# Side-chain changes in a minibinder against FlgG

The target was the flagellar biosynthesis protein FlgG.

Target sequence: MHNDIYQAFVSCFNEIGELNVTEEEFSEKSEMLNRWMMTLDEEMRAQVAEQVSPYIIKAAQHIRDKQKILEEMIMSNDGRMKANAFYGKY

Starting minibinder sequence: GLTPEEVRRVEVIVERIGDLVARIRRVRADRGMDPGARERELERLKGQYRAANRDFDDEVGAQMADDNETLRALLDLLRDVLAPIVDPDAQ

Here is the predicted structure of the unmutated complex.
């Protein structure tokens, strides 16, 4: 895919598929992509959708994995706080 | 996953919490320390412990909020991108 808007969007992701830009920059590139895709005929739009969807899905999976790690950290710290309160010193 | 910097920021706070708990236990058990001085030191350490727990909550909460916004944006985009394939008449 040689389109500059397409390439700018794909460049938001690093080589392991993580989103590597700010949420603001991603939002800007996403809007440009959507606008450009609406100028395409139905066949080309479907082809572009098939090309970009794996990037979006993989990045979403990375974030879900990160959220799981953060939840585990919260649970581990909450357990320490409850244990300390149980022994009556905090 | 988490970036190395994000992990490091959380780990620093967790290490500080663990150190404070260990220090509180040592001061509480110190029979050689003046009782008044021991109580003042315990109150100081407890204050630092509470502050460190607030720092933990603030740091992890900020990271979770950022992740939730980004995930929402990704899933919204996926829906928009796939909509023409799933329902071409829906515009």

All structures and effects described here were computed, and none was measured by experiment.

## Design 1: L77F

L77F was expected to weaken the complex with the target. In the binder's second helix, Leu77 had rested against target residues Phe9, Phe26, Ser30 and Ile56. The phenylalanine could not be placed reliably, so crowding of this largely hydrophobic pocket was only a possible explanation. The starting sequence remained the current lead.

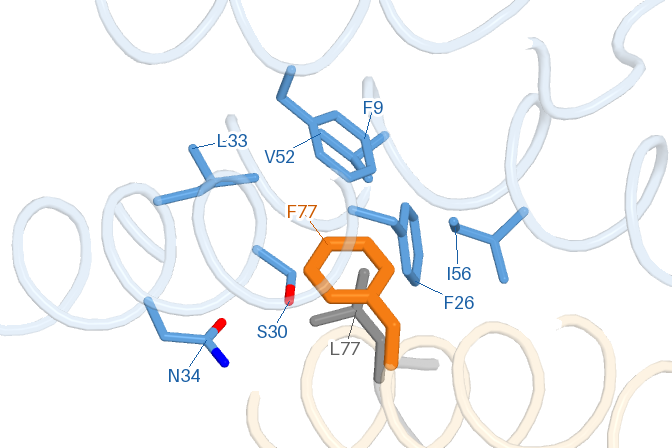
L77F with target residues including Phe9, Phe26, Ser30 and Ile56, with the old side chain in gray, the new one in orange and the target's residues in blue. Throughout, dashed lines are the polar contacts of just the one model drawn; the text goes by what most predictions agree on, which may be fewer bonds.

## Design 2: V60F

The V60F variant was predicted to bind worse than the current lead. Binder Val60, also in the second helix, had made a compact hydrophobic contact with the target's Ile74. An aromatic ring may have needed more room than the site offered, although its modelled position was too uncertain to tell. Valine was kept.

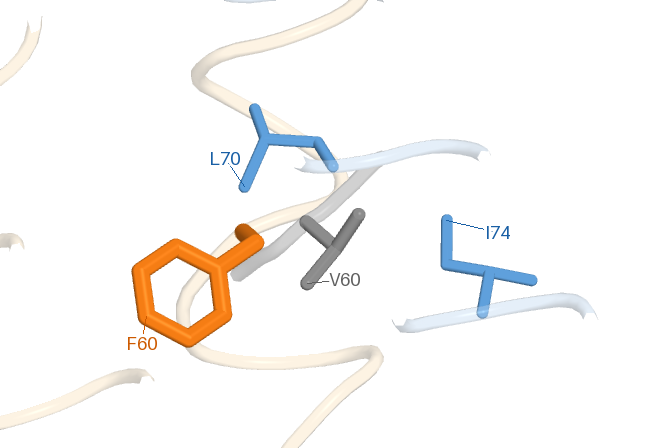
V60F beside the target's Leu70 and Ile74.

## Design 3: E6V

Following E6V, the complex showed essentially unchanged predicted binding. Glu6, in the binder's first helix, had formed a salt bridge with the target's Lys66, while valine made no lasting contact. The ion pair apparently contributed little on balance, as is common where water competes for both charges. The change was not carried forward.

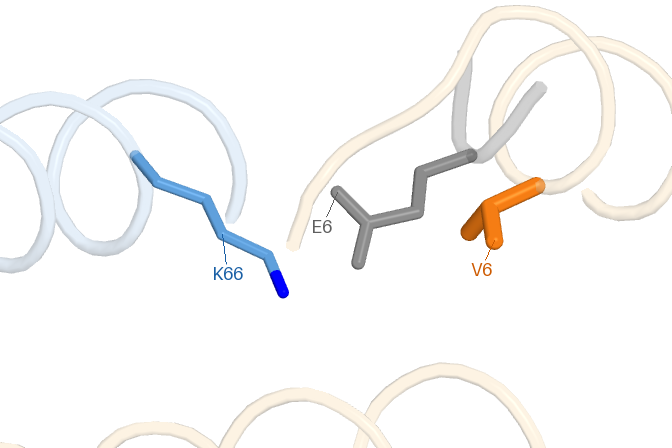
E6V and the target's Lys66.

## Design 4: D67A

D67A was expected to strengthen the complex by a large margin. Asp67, in the binder's second helix, had pressed against the target's Ile63, Lys66 and Gln67 and formed a salt bridge with that lysine. Alanine only grazed the same residues. Nearby, binder Met64 gained contact with target Gln67 and binder Leu71 with target Ile63, while binder Phe56 lost contact with target Ile74.

A carboxylate is costly to strip of water, and beside a hydrophobic residue such as isoleucine, that cost may have exceeded what the salt bridge returned. Alanine is also smaller and a much better helix former, so it plausibly let its neighbors settle against the target. This design became the current lead.

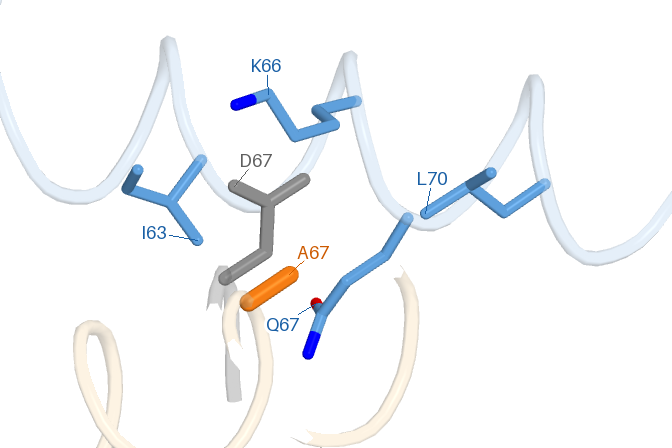
D67A among the target's Ile63, Lys66, Gln67 and Leu70.

## Design 5: L77F

Built on D67A, the L77F variant was predicted to bind about as well as the current lead. The ring kept leucine's contacts with target Phe9, Phe26, Ser30 and Ile56 and also reached Leu33, while binder Ala73 met target Glu23 and Phe26. Farther along the helix, however, binder Leu78, Val81 and Pro84 lost their respective contacts with target Ile57, Val52 and Arg45. The gains and losses seemed to cancel, and leucine stayed.

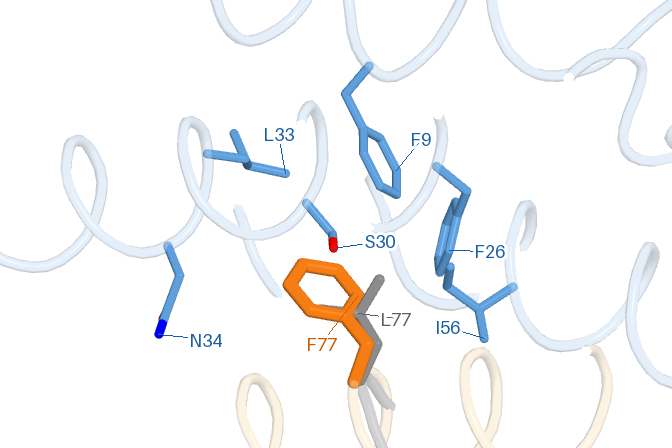
L77F with the target's Phe9, Phe26, Ser30, Leu33, Asn34 and Ile56.

## Design 6: M64L

After M64L, computed binding was about the same. Met64, in the binder's second helix, had lain against the target's Gln67, Leu70 and Glu71, and leucine touched the same residues. Either a flexible or a branched hydrophobic side chain appeared able to cover this patch. The current lead kept methionine.

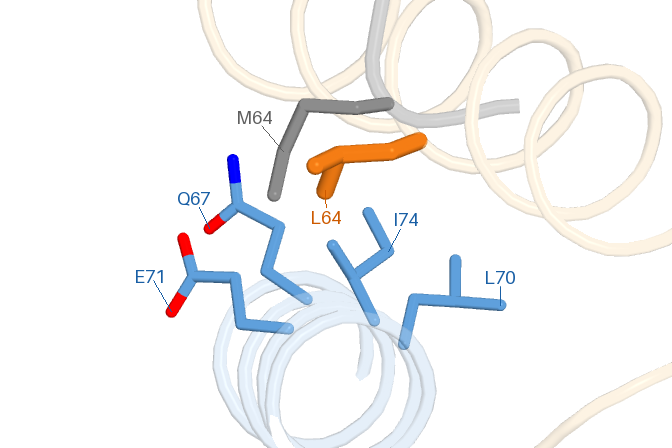
M64L next to the target's Gln67, Leu70, Glu71 and Ile74.

## Design 7: I85L

I85L was expected to leave the strength of the complex unchanged. Near the end of the binder's second helix, both isoleucine and leucine sat against the target's Ala46 and Ala49. Such small side chains probably offered a shallow surface that was insensitive to where its partner branched. Isoleucine was retained.

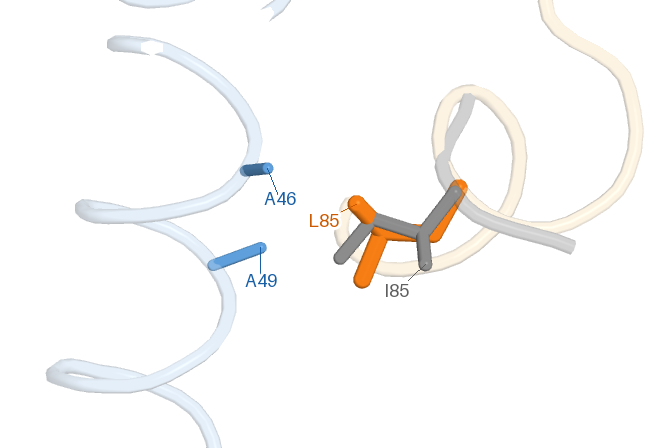
I85L opposite the target's Ala46 and Ala49.

## Design 8: F56D

The F56D variant bound about as well as the current lead in the prediction. In that lead, Phe56 of the binder's second helix had leaned on the target's Arg80. Aspartate made a salt bridge to the same arginine, and binder Val60 lost contact with target Leu70. Exchanging nonpolar contact for a charge pair looked like an even trade, and the change was set aside.

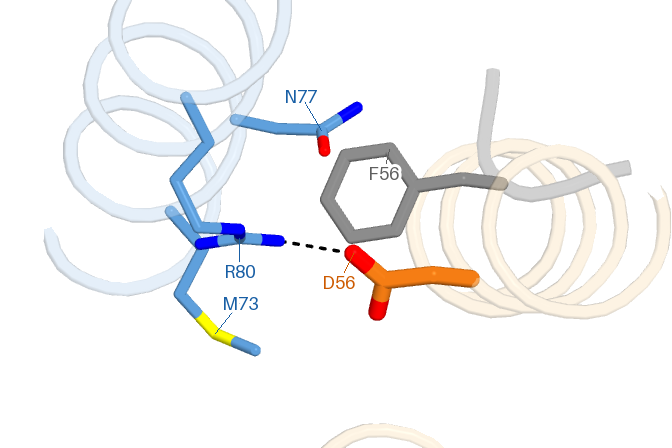
F56D with the target's Met73, Asn77 and Arg80.

## Design 9: E15M

Following E15M, modelled binding stayed about level. Neither glutamate nor methionine at this position in the binder's first helix held a consistent contact with the target, so the added hydrophobic surface apparently found no partner. A hydrogen bond appeared elsewhere, between binder Asp57 and target Asn77, but the design did not replace the current lead.

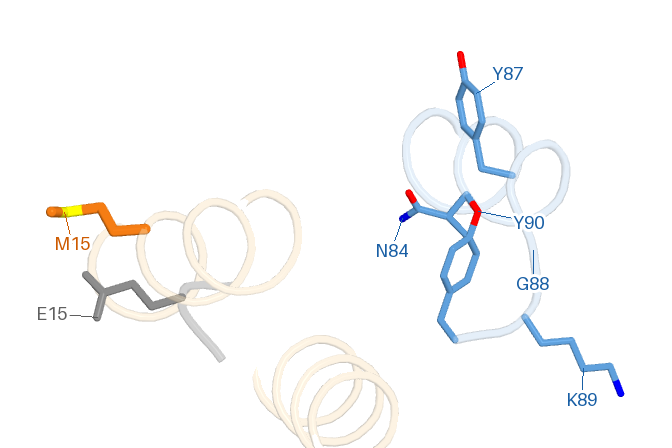
E15M and the target's Asn84, Tyr87, Gly88, Lys89 and Tyr90.

## Design 10: L71G

L71G was expected to make little difference to binding. Leu71, in the binder's second helix, had covered the target's Ala60 and Ile63, whereas glycine only brushed Ile63. Elsewhere, binder Tyr49 gained contact with target Asn84, and binder Asp57 formed a hydrogen bond to target Asn77.

Replacing a helical leucine with glycine usually costs both packing and helix stability. The distant gains may have compensated, but the contacts did not clearly explain the tolerance. Leucine stayed in place.

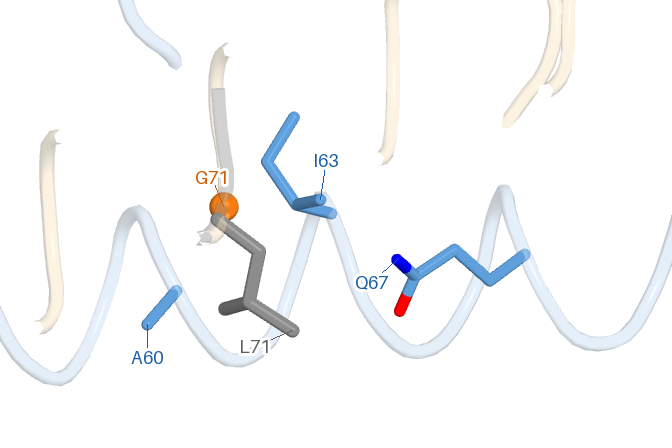
L71G beside the target's Ala60, Ile63 and Gln67.

## Design 11: V7R

The V7R variant was predicted to bind the target better. Neither valine nor arginine at this site, early in the binder's first helix, made a persistent target contact. The differences lay some distance away, where binder Ile24 met target Tyr90 and binder Tyr49 formed a hydrogen bond with target Asn84.

Arginine favors a helix more than the beta-branched valine does, so it may have subtly changed how the binder sat. No direct contact accounted for the gain. The current lead became V7R/D67A.

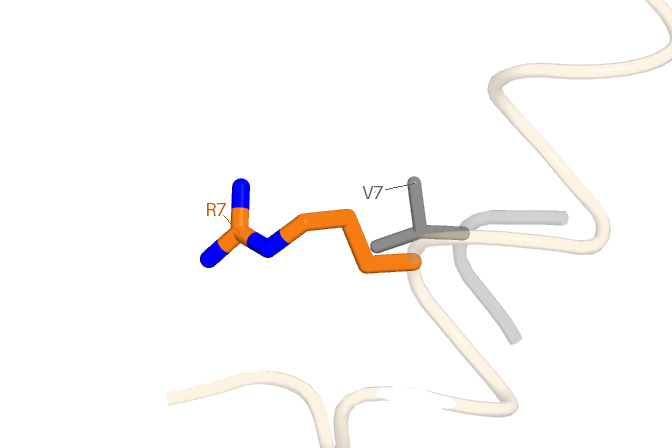
V7R on the binder, with no target residue near enough to be drawn.

## Design 12: E69D

With E69D, the complex showed about the same predicted binding. Glu69, in the binder's second helix, had touched the target's Glu23, bringing negative charges close together. The shorter aspartate gave up the packing but remained near that glutamate, so the repulsion presumably persisted. The change was not kept.

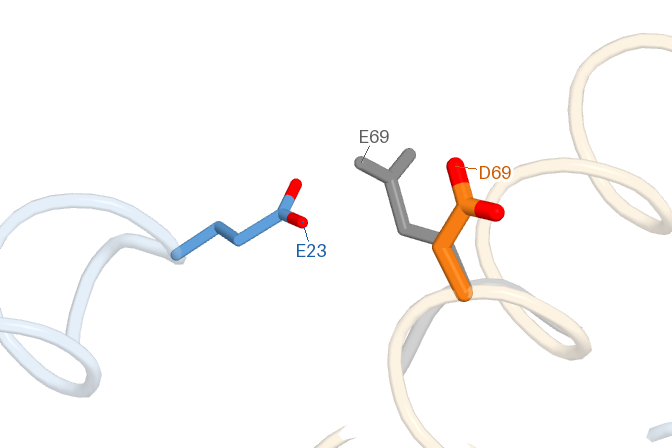
E69D and the target's Glu23.

## Design 13: E6Y

E6Y was expected to weaken the complex. The salt bridge from binder Glu6 to target Lys66 disappeared, and tyrosine found no stable partner on the target. In addition, Leu2 in the binder's N-terminal loop came away from target Ile69, Leu70 and Met73.

Valine had removed the same salt bridge without a clear penalty, albeit in an earlier lead. That made the loss of the Leu2 packing the likelier cause, perhaps because the bulky ring displaced the loop. Glutamate was retained.

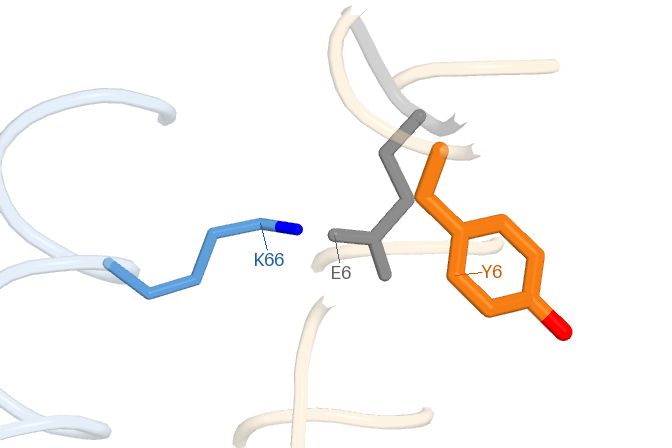
E6Y and the target's Lys66.

## Design 14: D80H

The D80H variant was computed to bind about as well as the current lead. Asp80, in the binder's second helix, had scarcely reached the target's Asn34, and histidine made fuller contact with it. Binder Ile24 meanwhile lost contact with target Tyr90, which may have offset any local benefit. Aspartate stayed.

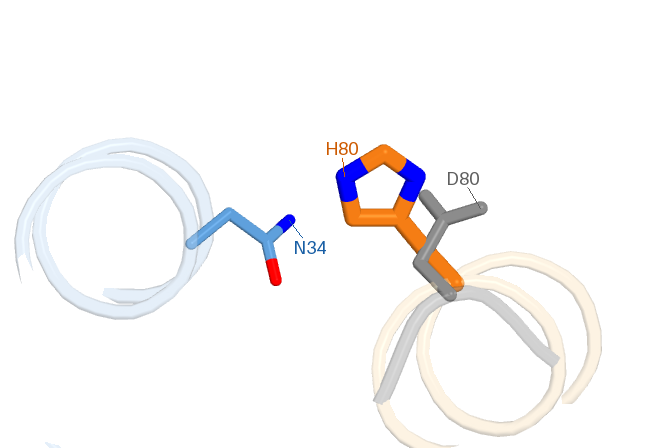
D80H next to the target's Asn34.

## Design 15: I24K

Following I24K, predicted binding hardly moved. Ile24, in the binder's first helix, had rested on the target's Tyr90, while lysine made no sustained contact. This suggested that the contact with Tyr90 was worth little, and that it was unlikely to explain the effect of V7R by itself. The current lead was unchanged.

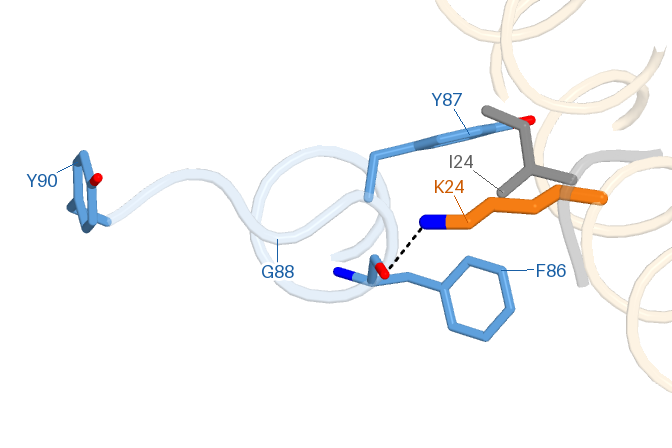
I24K with the target's Phe86, Tyr87, Gly88 and Tyr90.

## Design 16: N68R

N68R was expected to leave the complex about as stable as before. Asn68, in the binder's second helix, had formed a hydrogen bond with the target's Gln67, which arginine only skimmed. Binder Val21 gained contact with target Asn84, and binder Glu69 stopped packing against target Glu23. The hydrogen bond seemed either dispensable or balanced by these shifts, and asparagine was kept.

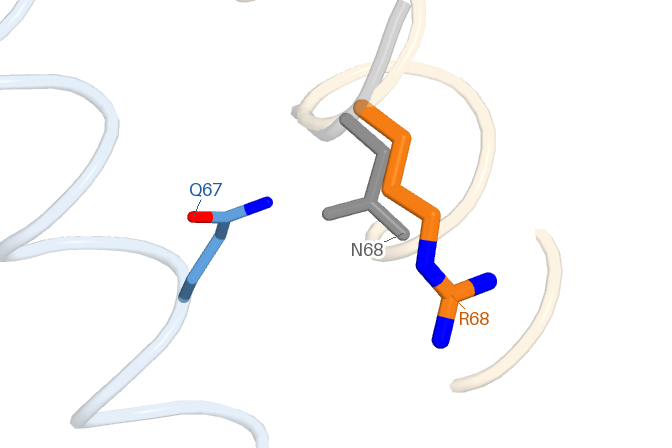
N68R beside the target's Gln67.

## Design 17: G18D

The G18D variant was predicted to bind better than the current lead. Gly18, in the binder's first helix, had made no regular contact with the target. Aspartate formed a salt bridge with the target's Arg80, and no contacts were lost elsewhere.

F56D had paired with the same arginine, but at the price of an aromatic contact. Here the charge pair came from a previously unused position, which probably explained the net benefit. The current lead became V7R/G18D/D67A.

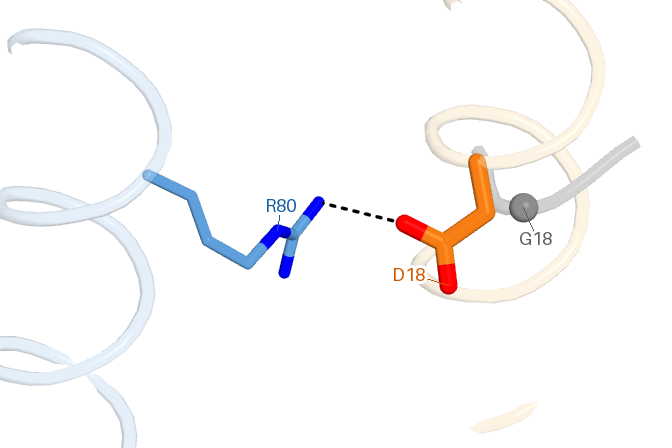
G18D and the target's Arg80.

## Design 18: G1A

After G1A, the complex showed no clear difference in computed binding. Gly1, at the tip of the binder's N-terminal loop, had made only glancing contact with target Glu18, Lys66 and Ile69. Alanine did likewise and also brushed target His62. An extra methyl group at a chain end probably buried too little surface to matter, and glycine stayed.

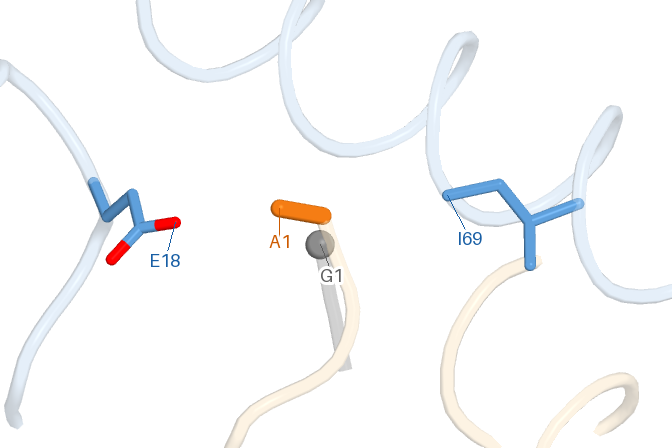
G1A near the target's Glu18 and Ile69.

## Design 19: L77F

On the V7R/G18D/D67A background, L77F was expected to leave binding about the same. Phenylalanine again added target Leu33 to the pocket contacts that leucine had made, and binder Ala73 reached target Glu23. In exchange, binder Leu78 lost target Ile57 and binder Val81 lost target Val52. The repeated pattern suggested that the larger ring fitted only by easing the next helical turn away from the target. Leucine was retained.

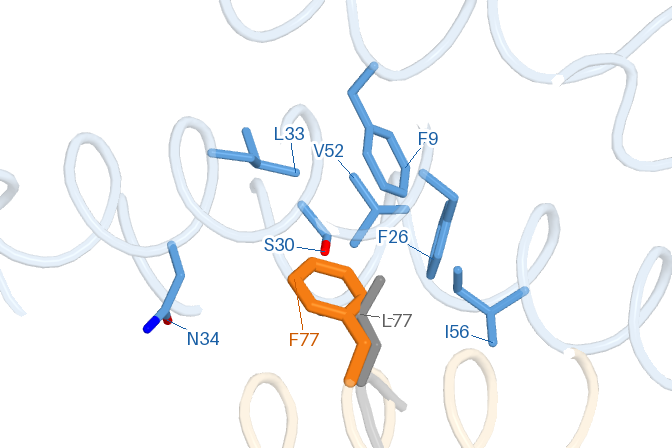
L77F among the target's Phe9, Phe26, Ser30, Leu33, Asn34, Val52 and Ile56.

## The final design: V7R/G18D/D67A

The best design overall was V7R/G18D/D67A. It was predicted to bind far better than the starting minibinder, and its interface was modelled with confidence.

Final sequence: GLTPEERRRVEVIVERIDDLVARIRRVRADRGMDPGARERELERLKGQYRAANRDFDDEVGAQMADANETLRALLDLLRDVLAPIVDPDAQ

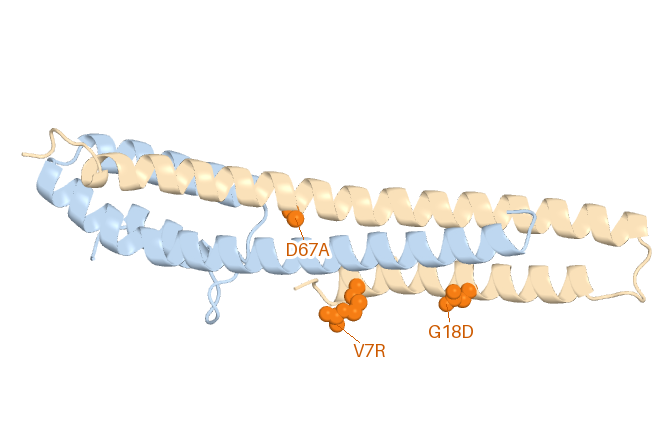
The whole final complex, with the target in pale blue, the binder in pale orange and the side chains changed by V7R/G18D/D67A as orange spheres.

## What the predictions favored against FlgG

The predictions favored a long, mostly aliphatic face on the binder's second helix. Binder Leu74, Leu77 and Leu78 covered the target patch around Phe9, Phe26, Ile56 and Ile57, and binder Val81 and Ile85 extended that strip over target Met37, Ala46 and Ala49. Toward the other end, binder Phe56, Val60 and Met64, joined by Leu2 and Val10, covered the region around target Leu70, Met73 and Ile74. Leucine served about equally well at binder positions 64 and 85.

The largest predicted gain came from a small, uncharged side chain at binder position 67, even at the expense of a salt bridge. The models also favored aspartate at binder position 18, facing target Arg80, and arginine at position 7, whose effect appeared to be indirect.

The changes to avoid, by these predictions, were phenylalanine at binder position 60 and tyrosine at position 6, where it came with the loss of the Leu2 contacts. At position 77, phenylalanine was at best equal to leucine. Swapping one contact for another generally gained little, and the models preferred keeping the hydrophobic face intact, clearing aspartate from position 67 and adding a charge pair where no packing had to be given up.